# An antibody against an acidic, aromatic surface of a DUF2591 protein

A site built largely from loops, with carboxylates scattered among aromatic rings, poses a double problem: a partner must cover the nonpolar surface without depriving nearby charges of water or hydrogen bonds. The target here, a DUF2591 domain-containing protein from Oxalobacteraceae, presents such a site to an antibody Fv. All structures and binding effects described are predicted by computation rather than measured.

Target sequence: MSWESFTEAELWEVIIEAEACMDIPAGRLWDVTRIEPQKWQCTPWGETGGGFWVVGLAGSLVLWYNDIEEGFNLSPWTQYGIIGEYRCSQDELEHALQNLLRLIETGEGFRYMGPPIPFDVKYPV

Starting binder: VH: QVQLVQSGAEVKKPGSSVKVSCKASGGTFSDGIISWVRQAPGQGLEWMGGIVLILGLANYAQKFQGRVTITADESTSTAYMELSSLRSEDTAVYYCARRELHRRGAPPSEVWGQGTMVTVSS VL: QSVLTQPPSVSGAPGQRVTISCTGGNSNTGGFGKMHWYQQLPGAAPKLLIYGKDKRLSGVPDRFSGSQSGTSASLAITGLQADDEADYYCQSFNSNVDAYFFGGGTQLTVL

Folding the sequences together gives this model.
Amino acid sequence: MSWESFTEAELWEVIIEAEACMDIPAGRLWDVTRIEPQKWQCTPWGETGGGFWVVGLAGSLVLWYNDIEEGFNLSPWTQYGIIGEYRCSQDELEHALQNLLRLIETGEGFRYMGPPIPFDVKYPV
Amino acid sequence: QVQLVQSGAEVKKPGSSVKVSCKASGGTFSDGIISWVRQAPGQGLEWMGGIVLILGLANYAQKFQGRVTITADESTSTAYMELSSLRSEDTAVYYCARRELHRRGAPPSEVWGQGTMVTVSS
Amino acid sequence: QSVLTQPPSVSGAPGQRVTISCTGGNSNTGGFGKMHWYQQLPGAAPKLLIYGKDKRLSGVPDRFSGSQSGTSASLAITGLQADDEADYYCQSFNSNVDAYFFGGGTQLTVL
Repeated sequence: MSWESFTEAELWEVIIEAEACMDIPAGRLWDVTRIEPQKWQCTPWGETGGGFWVVGLAGSLVLWYNDIEEGFNLSPWTQYGIIGEYRCSQDELEHALQNLLRLIETGEGFRYMGPPIPFDVKYPV
Repeated sequence: QVQLVQSGAEVKKPGSSVKVSCKASGGTFSDGIISWVRQAPGQGLEWMGGIVLILGLANYAQKFQGRVTITADESTSTAYMELSSLRSEDTAVYYCARRELHRRGAPPSEVWGQGTMVTVSS
Repeated sequence: QSVLTQPPSVSGAPGQRVTISCTGGNSNTGGFGKMHWYQQLPGAAPKLLIYGKDKRLSGVPDRFSGSQSGTSASLAITGLQADDEADYYCQSFNSNVDAYFFGGGTQLTVL
């Protein structure tokens, strides 16, 4: 039996567990960045599962779940439906949100809060 | 039921390279992630890198970047780790480990090879 | 520096509870996520016990449990048995450097 991508129901189980663990600042960031989960492409990496689950947007960053590595990631995007960079982080959602909040607070993430930018632009981590 | 069998012990000179094999049996080879972990005598575990088999995508620890290459051959169900520019500090047991990828209703599992002793001496 | 810190050793008597700590520290402002726990019996390859901070693998007794808050994690072993004597490692992925790290290991002695 081949690998199977997460269903939306399995994804929601992970999200609900993380929501129970969020501190107040991460929860507020989640409320304003989250979207209905939808699959975006990150060619060639996500094709076997029909893409990867995107759960949030913050400026030029997409918050998505790598269901191969089982973790939440932040990547650039410029074209709707395309994750601009494959990442293999195994972060929980609340930890990924804390990282995003740190980027916003330190000013390192302000470049990514504007309109989408081309794929060849490197993002701070 | 996946089992991993590694290639035999090797004695190498400084400056040479070693390529350790890790053959999987008893499952679908590509439905896994293979990691390489080493352990110097009397020391702890050290992650070297890994490969996501269905993607063919390898990642490496920063310490080994440029010296390690991790590959896989689906036709033989075998993963490889090659470490170049060997030094005496690279003397260690080298393990491969395979984690099953997600499947509905399947419990998570991870299996380890028996280890391969690599000794680097002049 | 991306370091997972464990005590070098712990001990307990048969039937007792021991805990083994693992912390990512905060000098490098994190990067570590879910902790995993491995057991290495003398002369053997490591074995994964706890995945994703608190999930036991199949065949691991429920007297082994994991917990985690932030970058601080614990492995608890209750009903300690002589054959629990082993080295225990935590492991975590660090998203700042995109790599896995093991802790230094903890030698458990059953007295």

The prefixes H: and L: mark the binder's heavy and light chains, and unprefixed residues belong to the target. Numbering is sequential along each chain.

In the starting design, which serves as the first lead, H:Leu55 and H:Leu57 cover Trp45 and Tyr86, while H:Asp31, H:Ile54 and H:Leu101 gather around Trp3. The light chain meets the polar stretch from Arg87 to Glu92.

## CDR-L3 and the polar stretch

Trial 1 introduces H:V52I, L:G31Y, L:S95Y and L:N96R, and the predicted verdict for binding is impairment. H:Ile52 reaches Glu69 and L:Tyr31 reaches Arg102, while L:Arg96 finds no lasting partner. L:Tyr95 rests against Asp91 and Asn99 but gives up the serine's hydrogen bonds to Arg87 and Asp91. Added bulk may be a poor exchange for those bonds, although no change is tested alone.

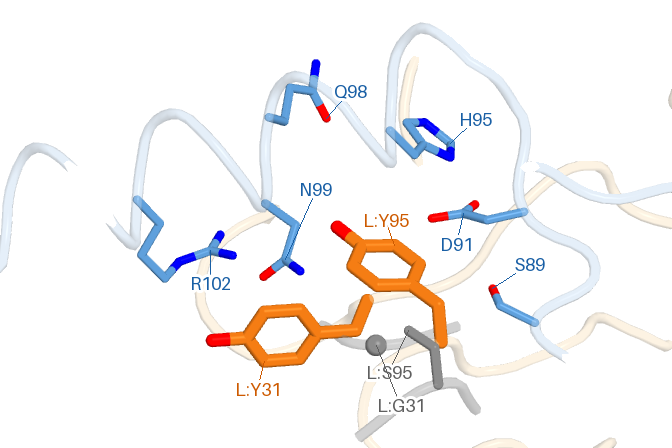
L:S95Y and L:G31Y near target Asp91, Asn99 and Arg102, with old side chains gray, new ones orange and target residues blue. Here and below, any dashes link polar atoms that lie close in one sampled model; a bond that most other predictions lack is treated as absent in the text.

In trial 2, predicted affinity following L:N96F and L:D98E increases. L:Phe96 lies against Asn99 and Gly109, where asparagine had no stable contact. L:Glu98 keeps the salt bridge to Arg87 and, one methylene longer, also hydrogen-bonds to the Cys88 backbone. The binder shifts, pairing L:Lys34 and L:Lys55 with Glu17. Either change could account for the gain, and both are carried forward.

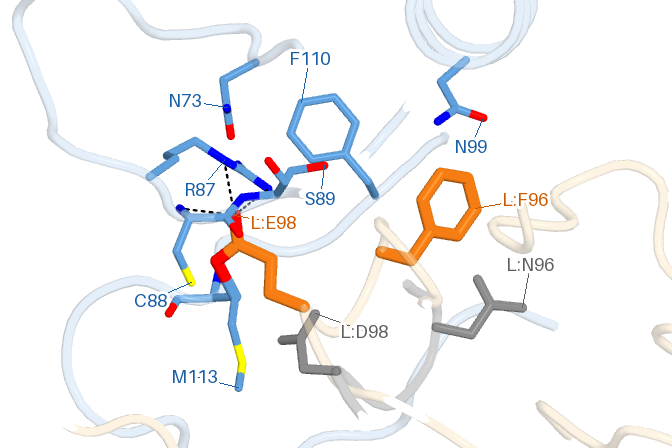
L:D98E and L:N96F with target Arg87, Cys88 and Asn99.

## The heavy chain and the target's amino terminus

Trial 3, combining H:L101H, H:R103Q, L:F96Y and L:Y100L, is predicted to reduce affinity greatly against the current lead. No reliable binding geometry emerges, so only the old contacts offer clues. H:Leu101 covered Trp3 and Ile68, which a polar histidine may do less well, and leucine cannot reproduce the hydrogen bond from L:Tyr100 to Gln90.

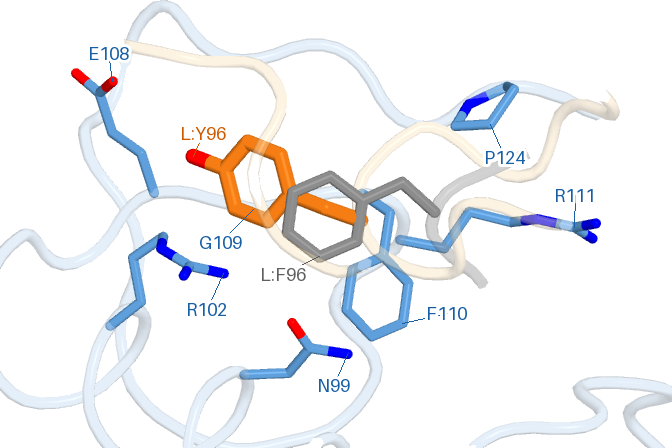
L:F96Y with target Asn99, Gly109 and Arg111.

If H:T28I, H:D31L, H:I54P and H:R103Y are made, as in trial 4, binding is expected to be far poorer. Again the binder cannot be placed with confidence. H:Thr28 and H:Asp31 hydrogen-bonded to the backbone of the target's first residues, a role closed to hydrocarbon side chains. Proline may also distort the loop that held H:Ile54 against Trp3 and Ile68.

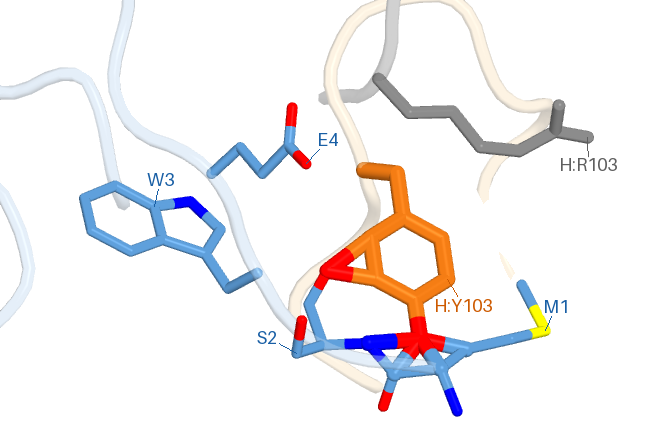
H:R103Y beside target Met1, Ser2, Trp3 and Glu4.

With H:R104E, L:N28D, L:G31S and L:F93L in trial 5, the computed verdict is improvement. The local contacts do not explain it: H:Arg104 formed salt bridges with Glu4 and Glu10, whereas H:Glu104 puts a like charge beside Glu10. L:Asp28 loses a bond to Arg102, L:Ser31 stays unengaged, and L:Leu93 retains contact with Gln90.

The binder shifts, however, trading its Glu17 salt bridges for bonds from L:Lys34 to the Glu70 backbone, L:His36 to Gln90 and L:Lys53 to Glu92. This new seating may outweigh the losses. All four changes enter the current lead.

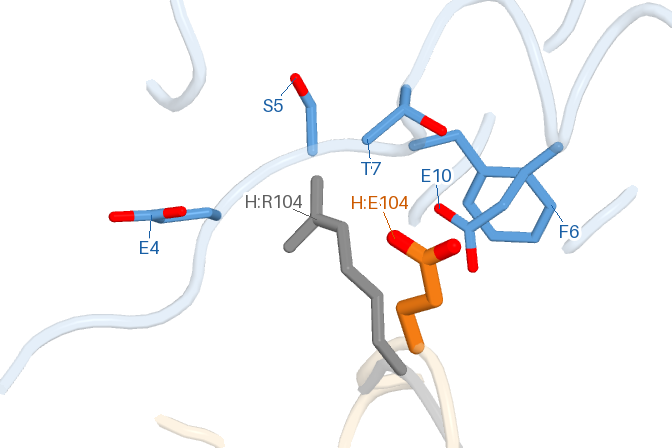
H:R104E with target Glu4, Thr7 and Glu10.

## The CDR-L1 rim and the aromatic patch

In trial 6, modelled affinity following L:T29W and L:G33N decreases. Both original residues only graze the target. L:Trp29 now meets Pro124, and L:Asn33 hydrogen-bonds to Asp91 and touches His95. These added contacts leave the decline unexplained, though the loop may need glycine's flexibility.

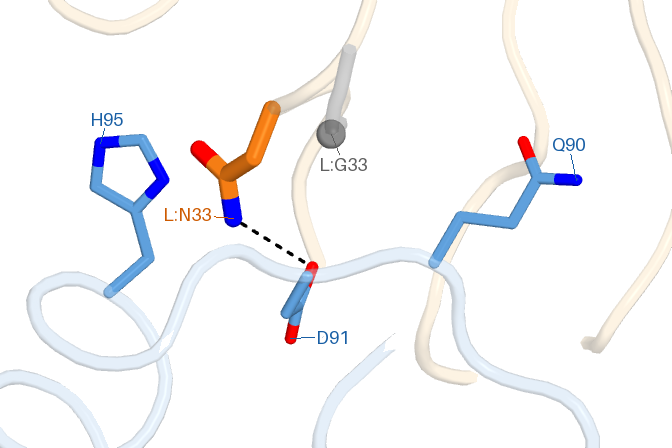
L:G33N with target Gln90, Asp91 and His95.

Trial 7, pairing H:L101F with L:G30K, is predicted to reduce affinity sharply. The binder adopts a different orientation, with H:Phe101 against Trp45, Glu69 and Cys88 instead of the leucine's partner, Trp3. L:Lys30 makes no lasting contact. The ring may be too large for the leucine's original place.

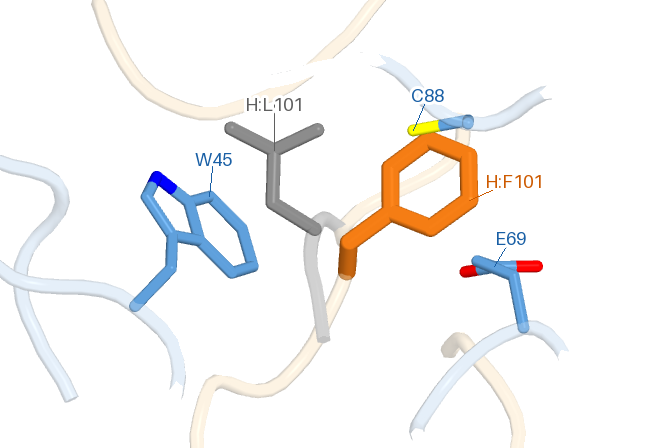
H:L101F near target Trp45, Glu69 and Cys88, with the old binder overlaid on the new pose.

If H:I54R and H:N59M are made, as in trial 8, predicted binding is much poorer. H:Ile54 lay against Trp3 and Thr48, but H:Arg54 meets Pro44 and Trp45 in a rearranged complex, and H:Met59 engages nothing. A long, charged side chain seems ill suited to replace a compact nonpolar one here.

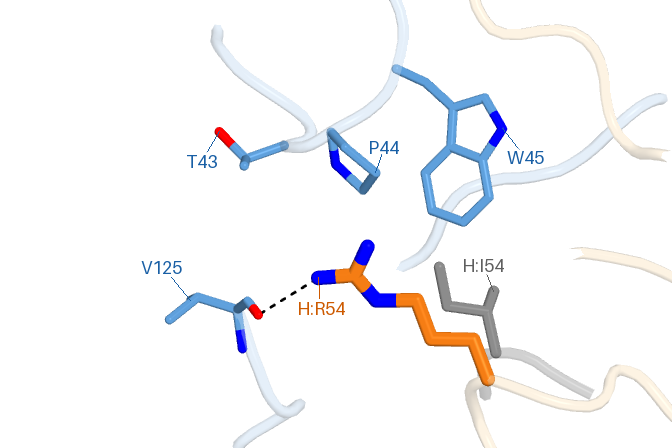
H:I54R near target Pro44 and Trp45, with the old binder overlaid on the new pose.

For H:L55R with L:G30K in trial 9, the predicted verdict is impairment. H:Leu55 covered Trp45, Ile68 and Tyr86. Now the binder sits differently, and neither new residue holds the target. Loss of that hydrophobic cover is a plausible cause, though L:G30K, shared with trial 7, may contribute.

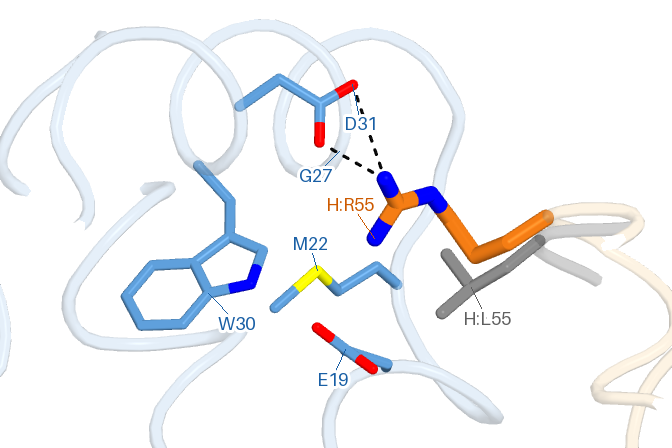
H:L55R near target Glu19, Met22 and Trp30, with the old binder overlaid on the new pose.

In trial 10, computed affinity following H:H102V and L:V97Y falls steeply. H:His102 combined a backbone hydrogen bond to Trp3, packing against Phe6 and a hydrogen bond to Glu10. Valine offers neither a ring nor a polar group, which may explain why the binder reorients, with both new side chains only brushing the target.

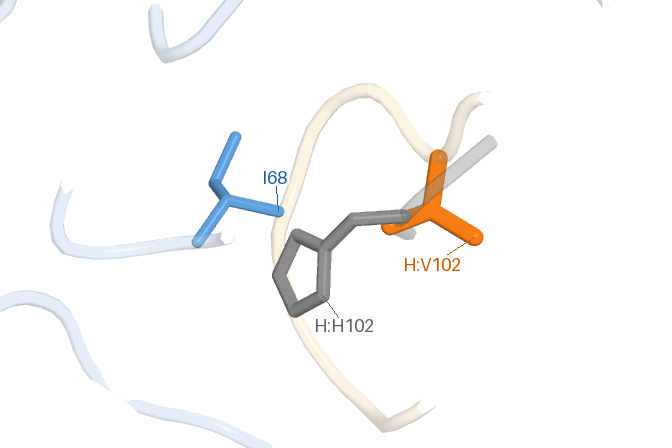
H:H102V near target Ile68, with the old binder overlaid on the new pose.

## Charged positions across the interface

Trial 11, comprising H:I54L, H:E104R, L:T29I and L:E98N, is predicted to reduce affinity greatly. H:Arg104 recovers its salt bridges to Glu4 and Glu10, H:Leu54 still covers Trp3, and the L:Ile29 backbone bonds to Arg102. Neutral L:Asn98, however, loses the Arg87 salt bridge and the Cys88 hydrogen bond, while L:Lys34 and L:His36 lose their bonds to Glu70 and Gln90. The light-chain losses appear to outweigh the restored charge pairs.

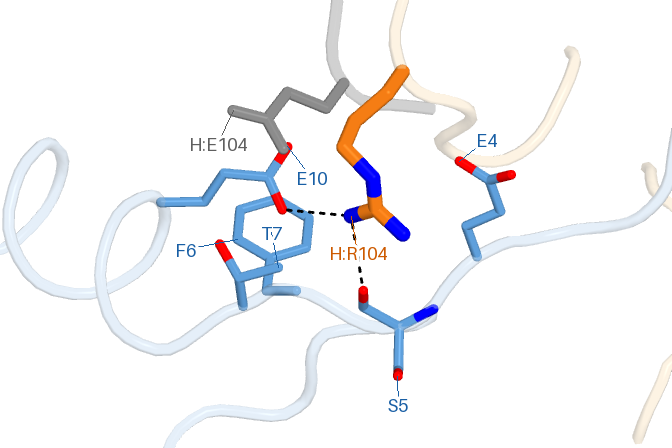
H:E104R with target Glu4, Ser5 and Glu10.

If H:L55A and H:R103L are made, as in trial 12, binding is expected to be poorer. In a different arrangement, H:Ala55 only skims Pro118, while H:Leu103, replacing a scarcely engaged arginine, meets Pro44, Trp45 and Tyr123. Both replacements of H:Leu55 thus accompany a change of pose, suggesting that this leucine helps locate the binder.

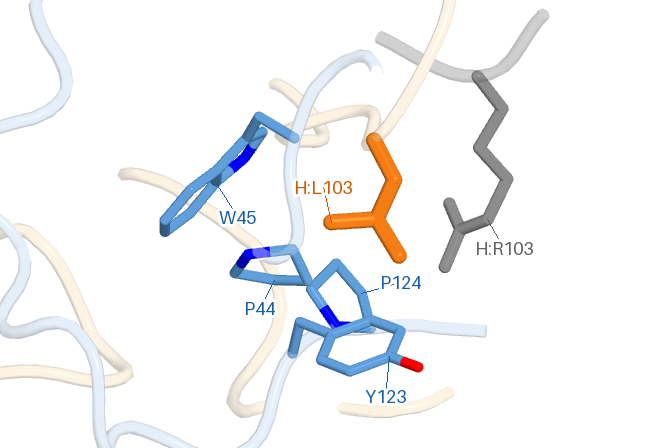
H:R103L near target Pro44, Trp45 and Tyr123, with the old binder overlaid on the new pose.

Trial 13 introduces H:E104R, L:G30N, L:F96S and L:E98D, and the modelled verdict is impairment. The arginine's salt bridges return once more, and L:Asn30 remains peripheral. L:Ser96 loses the phenylalanine's contacts, by now with Tyr112 and Met113. L:Asp98 still touches Cys88 but no longer bonds to it or to Arg87, which suggests that reach matters as well as charge.

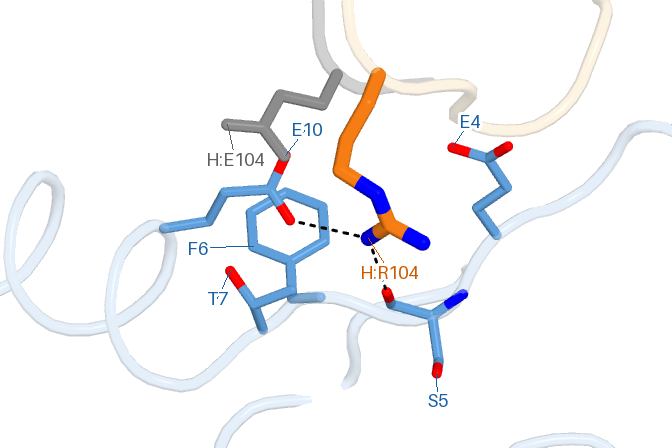
H:E104R beside target Glu4, Thr7 and Glu10.

In trial 14, predicted affinity following H:D31H, L:T29Y, L:S95I and L:V97Y drops markedly. No trustworthy pose results. Of the residues replaced, only H:Asp31 was firmly engaged, touching Ser2 and bonding to the Trp3 backbone. Its loss, as in trial 4, may matter, but so may the extra light-chain bulk.

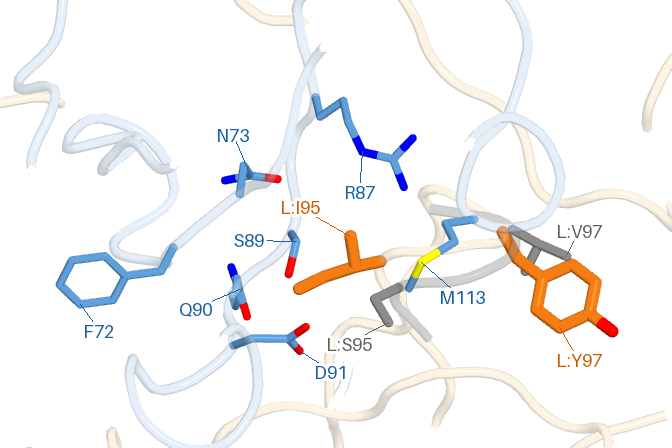
L:S95I and L:V97Y near target Arg87, Ser89 and Asp91, with the variant overlaid on the earlier design's pose.

## Around the target's Cys88

Trial 15, pairing H:N59K with L:T29I, is predicted to reduce affinity. Where asparagine only grazed Cys88, H:Lys59 packs against it and forms a salt bridge with Glu69, while L:Ile29 stays marginal. The contacts do not account for the result, although the cost of stripping water from lysine might.

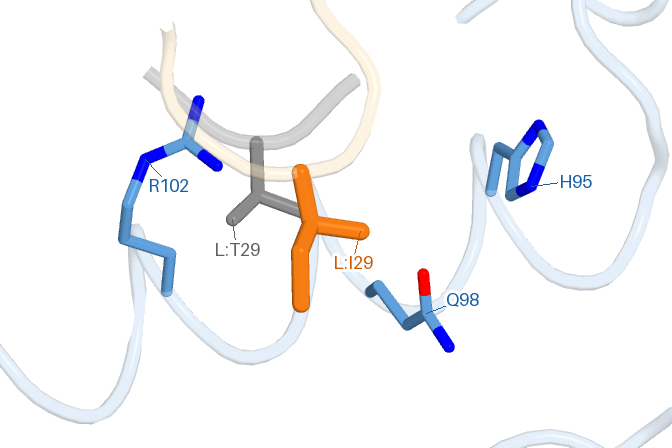
L:T29I with target His95, Gln98 and Arg102.

If H:S30K and H:N59H are made, as in trial 16, binding is expected to be better. H:Lys30 has no persistent partner and H:His59 only brushes Cys88, much like their predecessors. Elsewhere, H:Arg99 gains a salt bridge to Glu70. The benefit may therefore be indirect, perhaps helped by added positive charge near an acidic target. Both changes join the current lead.

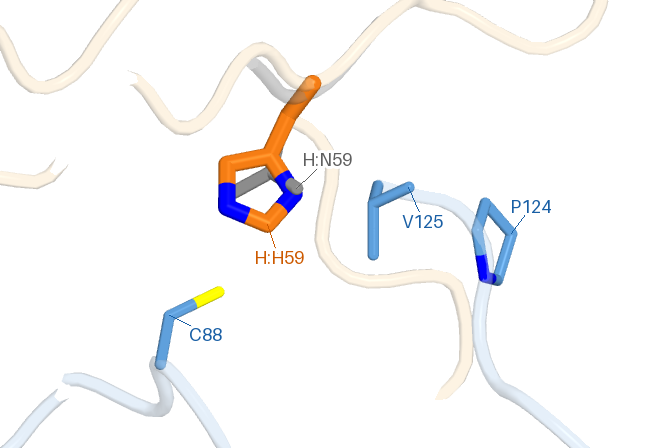
H:N59H with target Cys88, Pro124 and Val125.

With L:S31M and L:S95P in trial 17, the predicted verdict is severe impairment. Neither new residue holds the target. The backbone hydrogen bond between L:Ser95 and Arg87 disappears, the binder shifts, and L:Glu98 loses its bond to Cys88. Proline's constrained backbone probably disturbs CDR-L3.

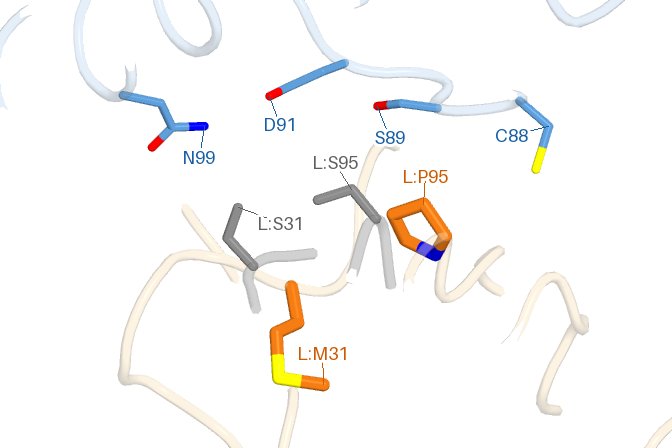
L:S95P and L:S31M with target Cys88, Ser89 and Asp91.

## The interface as a whole

The best design comes from trial 16 and is predicted, with a confidently modelled interface, to bind far better than the start. It carries H:S30K, H:N59H, H:R104E, L:N28D, L:G31S, L:F93L, L:N96F and L:D98E.

Final binder: VH: QVQLVQSGAEVKKPGSSVKVSCKASGGTFKDGIISWVRQAPGQGLEWMGGIVLILGLAHYAQKFQGRVTITADESTSTAYMELSSLRSEDTAVYYCARRELHREGAPPSEVWGQGTMVTVSS VL: QSVLTQPPSVSGAPGQRVTISCTGGNSDTGSFGKMHWYQQLPGAAPKLLIYGKDKRLSGVPDRFSGSQSGTSASLAITGLQADDEADYYCQSLNSFVEAYFFGGGTQLTVL

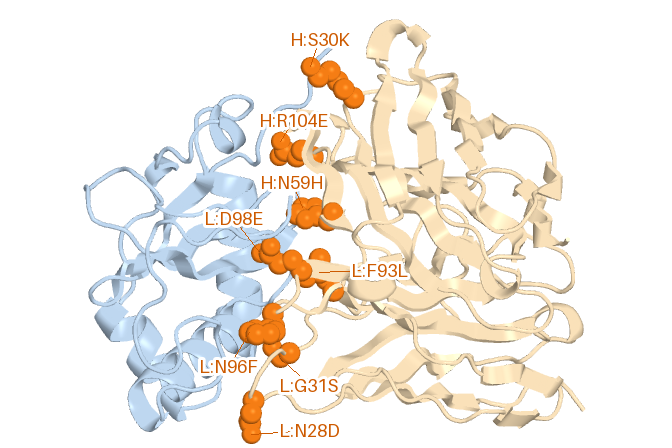
The final complex, with the target pale blue, the binder pale orange and side chains that differ from the start as orange spheres.

Because every trial combines changes, preferences at single positions remain inferences. On the heavy chain, the predictions favor medium-sized aliphatic side chains over the aromatic patch: H:Ile54 and H:Leu101 on Trp3, and H:Leu55 and H:Leu57 on Trp45 and Tyr86. Polar groups secure its edges, with H:Asp31 bonding to the Trp3 backbone, H:His102 to Glu10 and H:Arg99 to Glu70.

On the light chain, they favor a small serine at L:95, phenylalanine at L:96 and the longer carboxylate at L:98, which bonds to the Cys88 backbone and, in the final model, pairs with Arg111. L:His36, L:Tyr51 and L:Tyr100 supply hydrogen bonds to Gln90, while L:Lys34 and L:Lys53 engage Glu70 and Glu92.

The predictions disfavor charge or large size changes at the aliphatic positions tested, proline in the contact loops, and extra bulk along the CDR-L1 rim. They favor preserving the pose and its hydrogen-bond network over adding individual contacts, even salt bridges.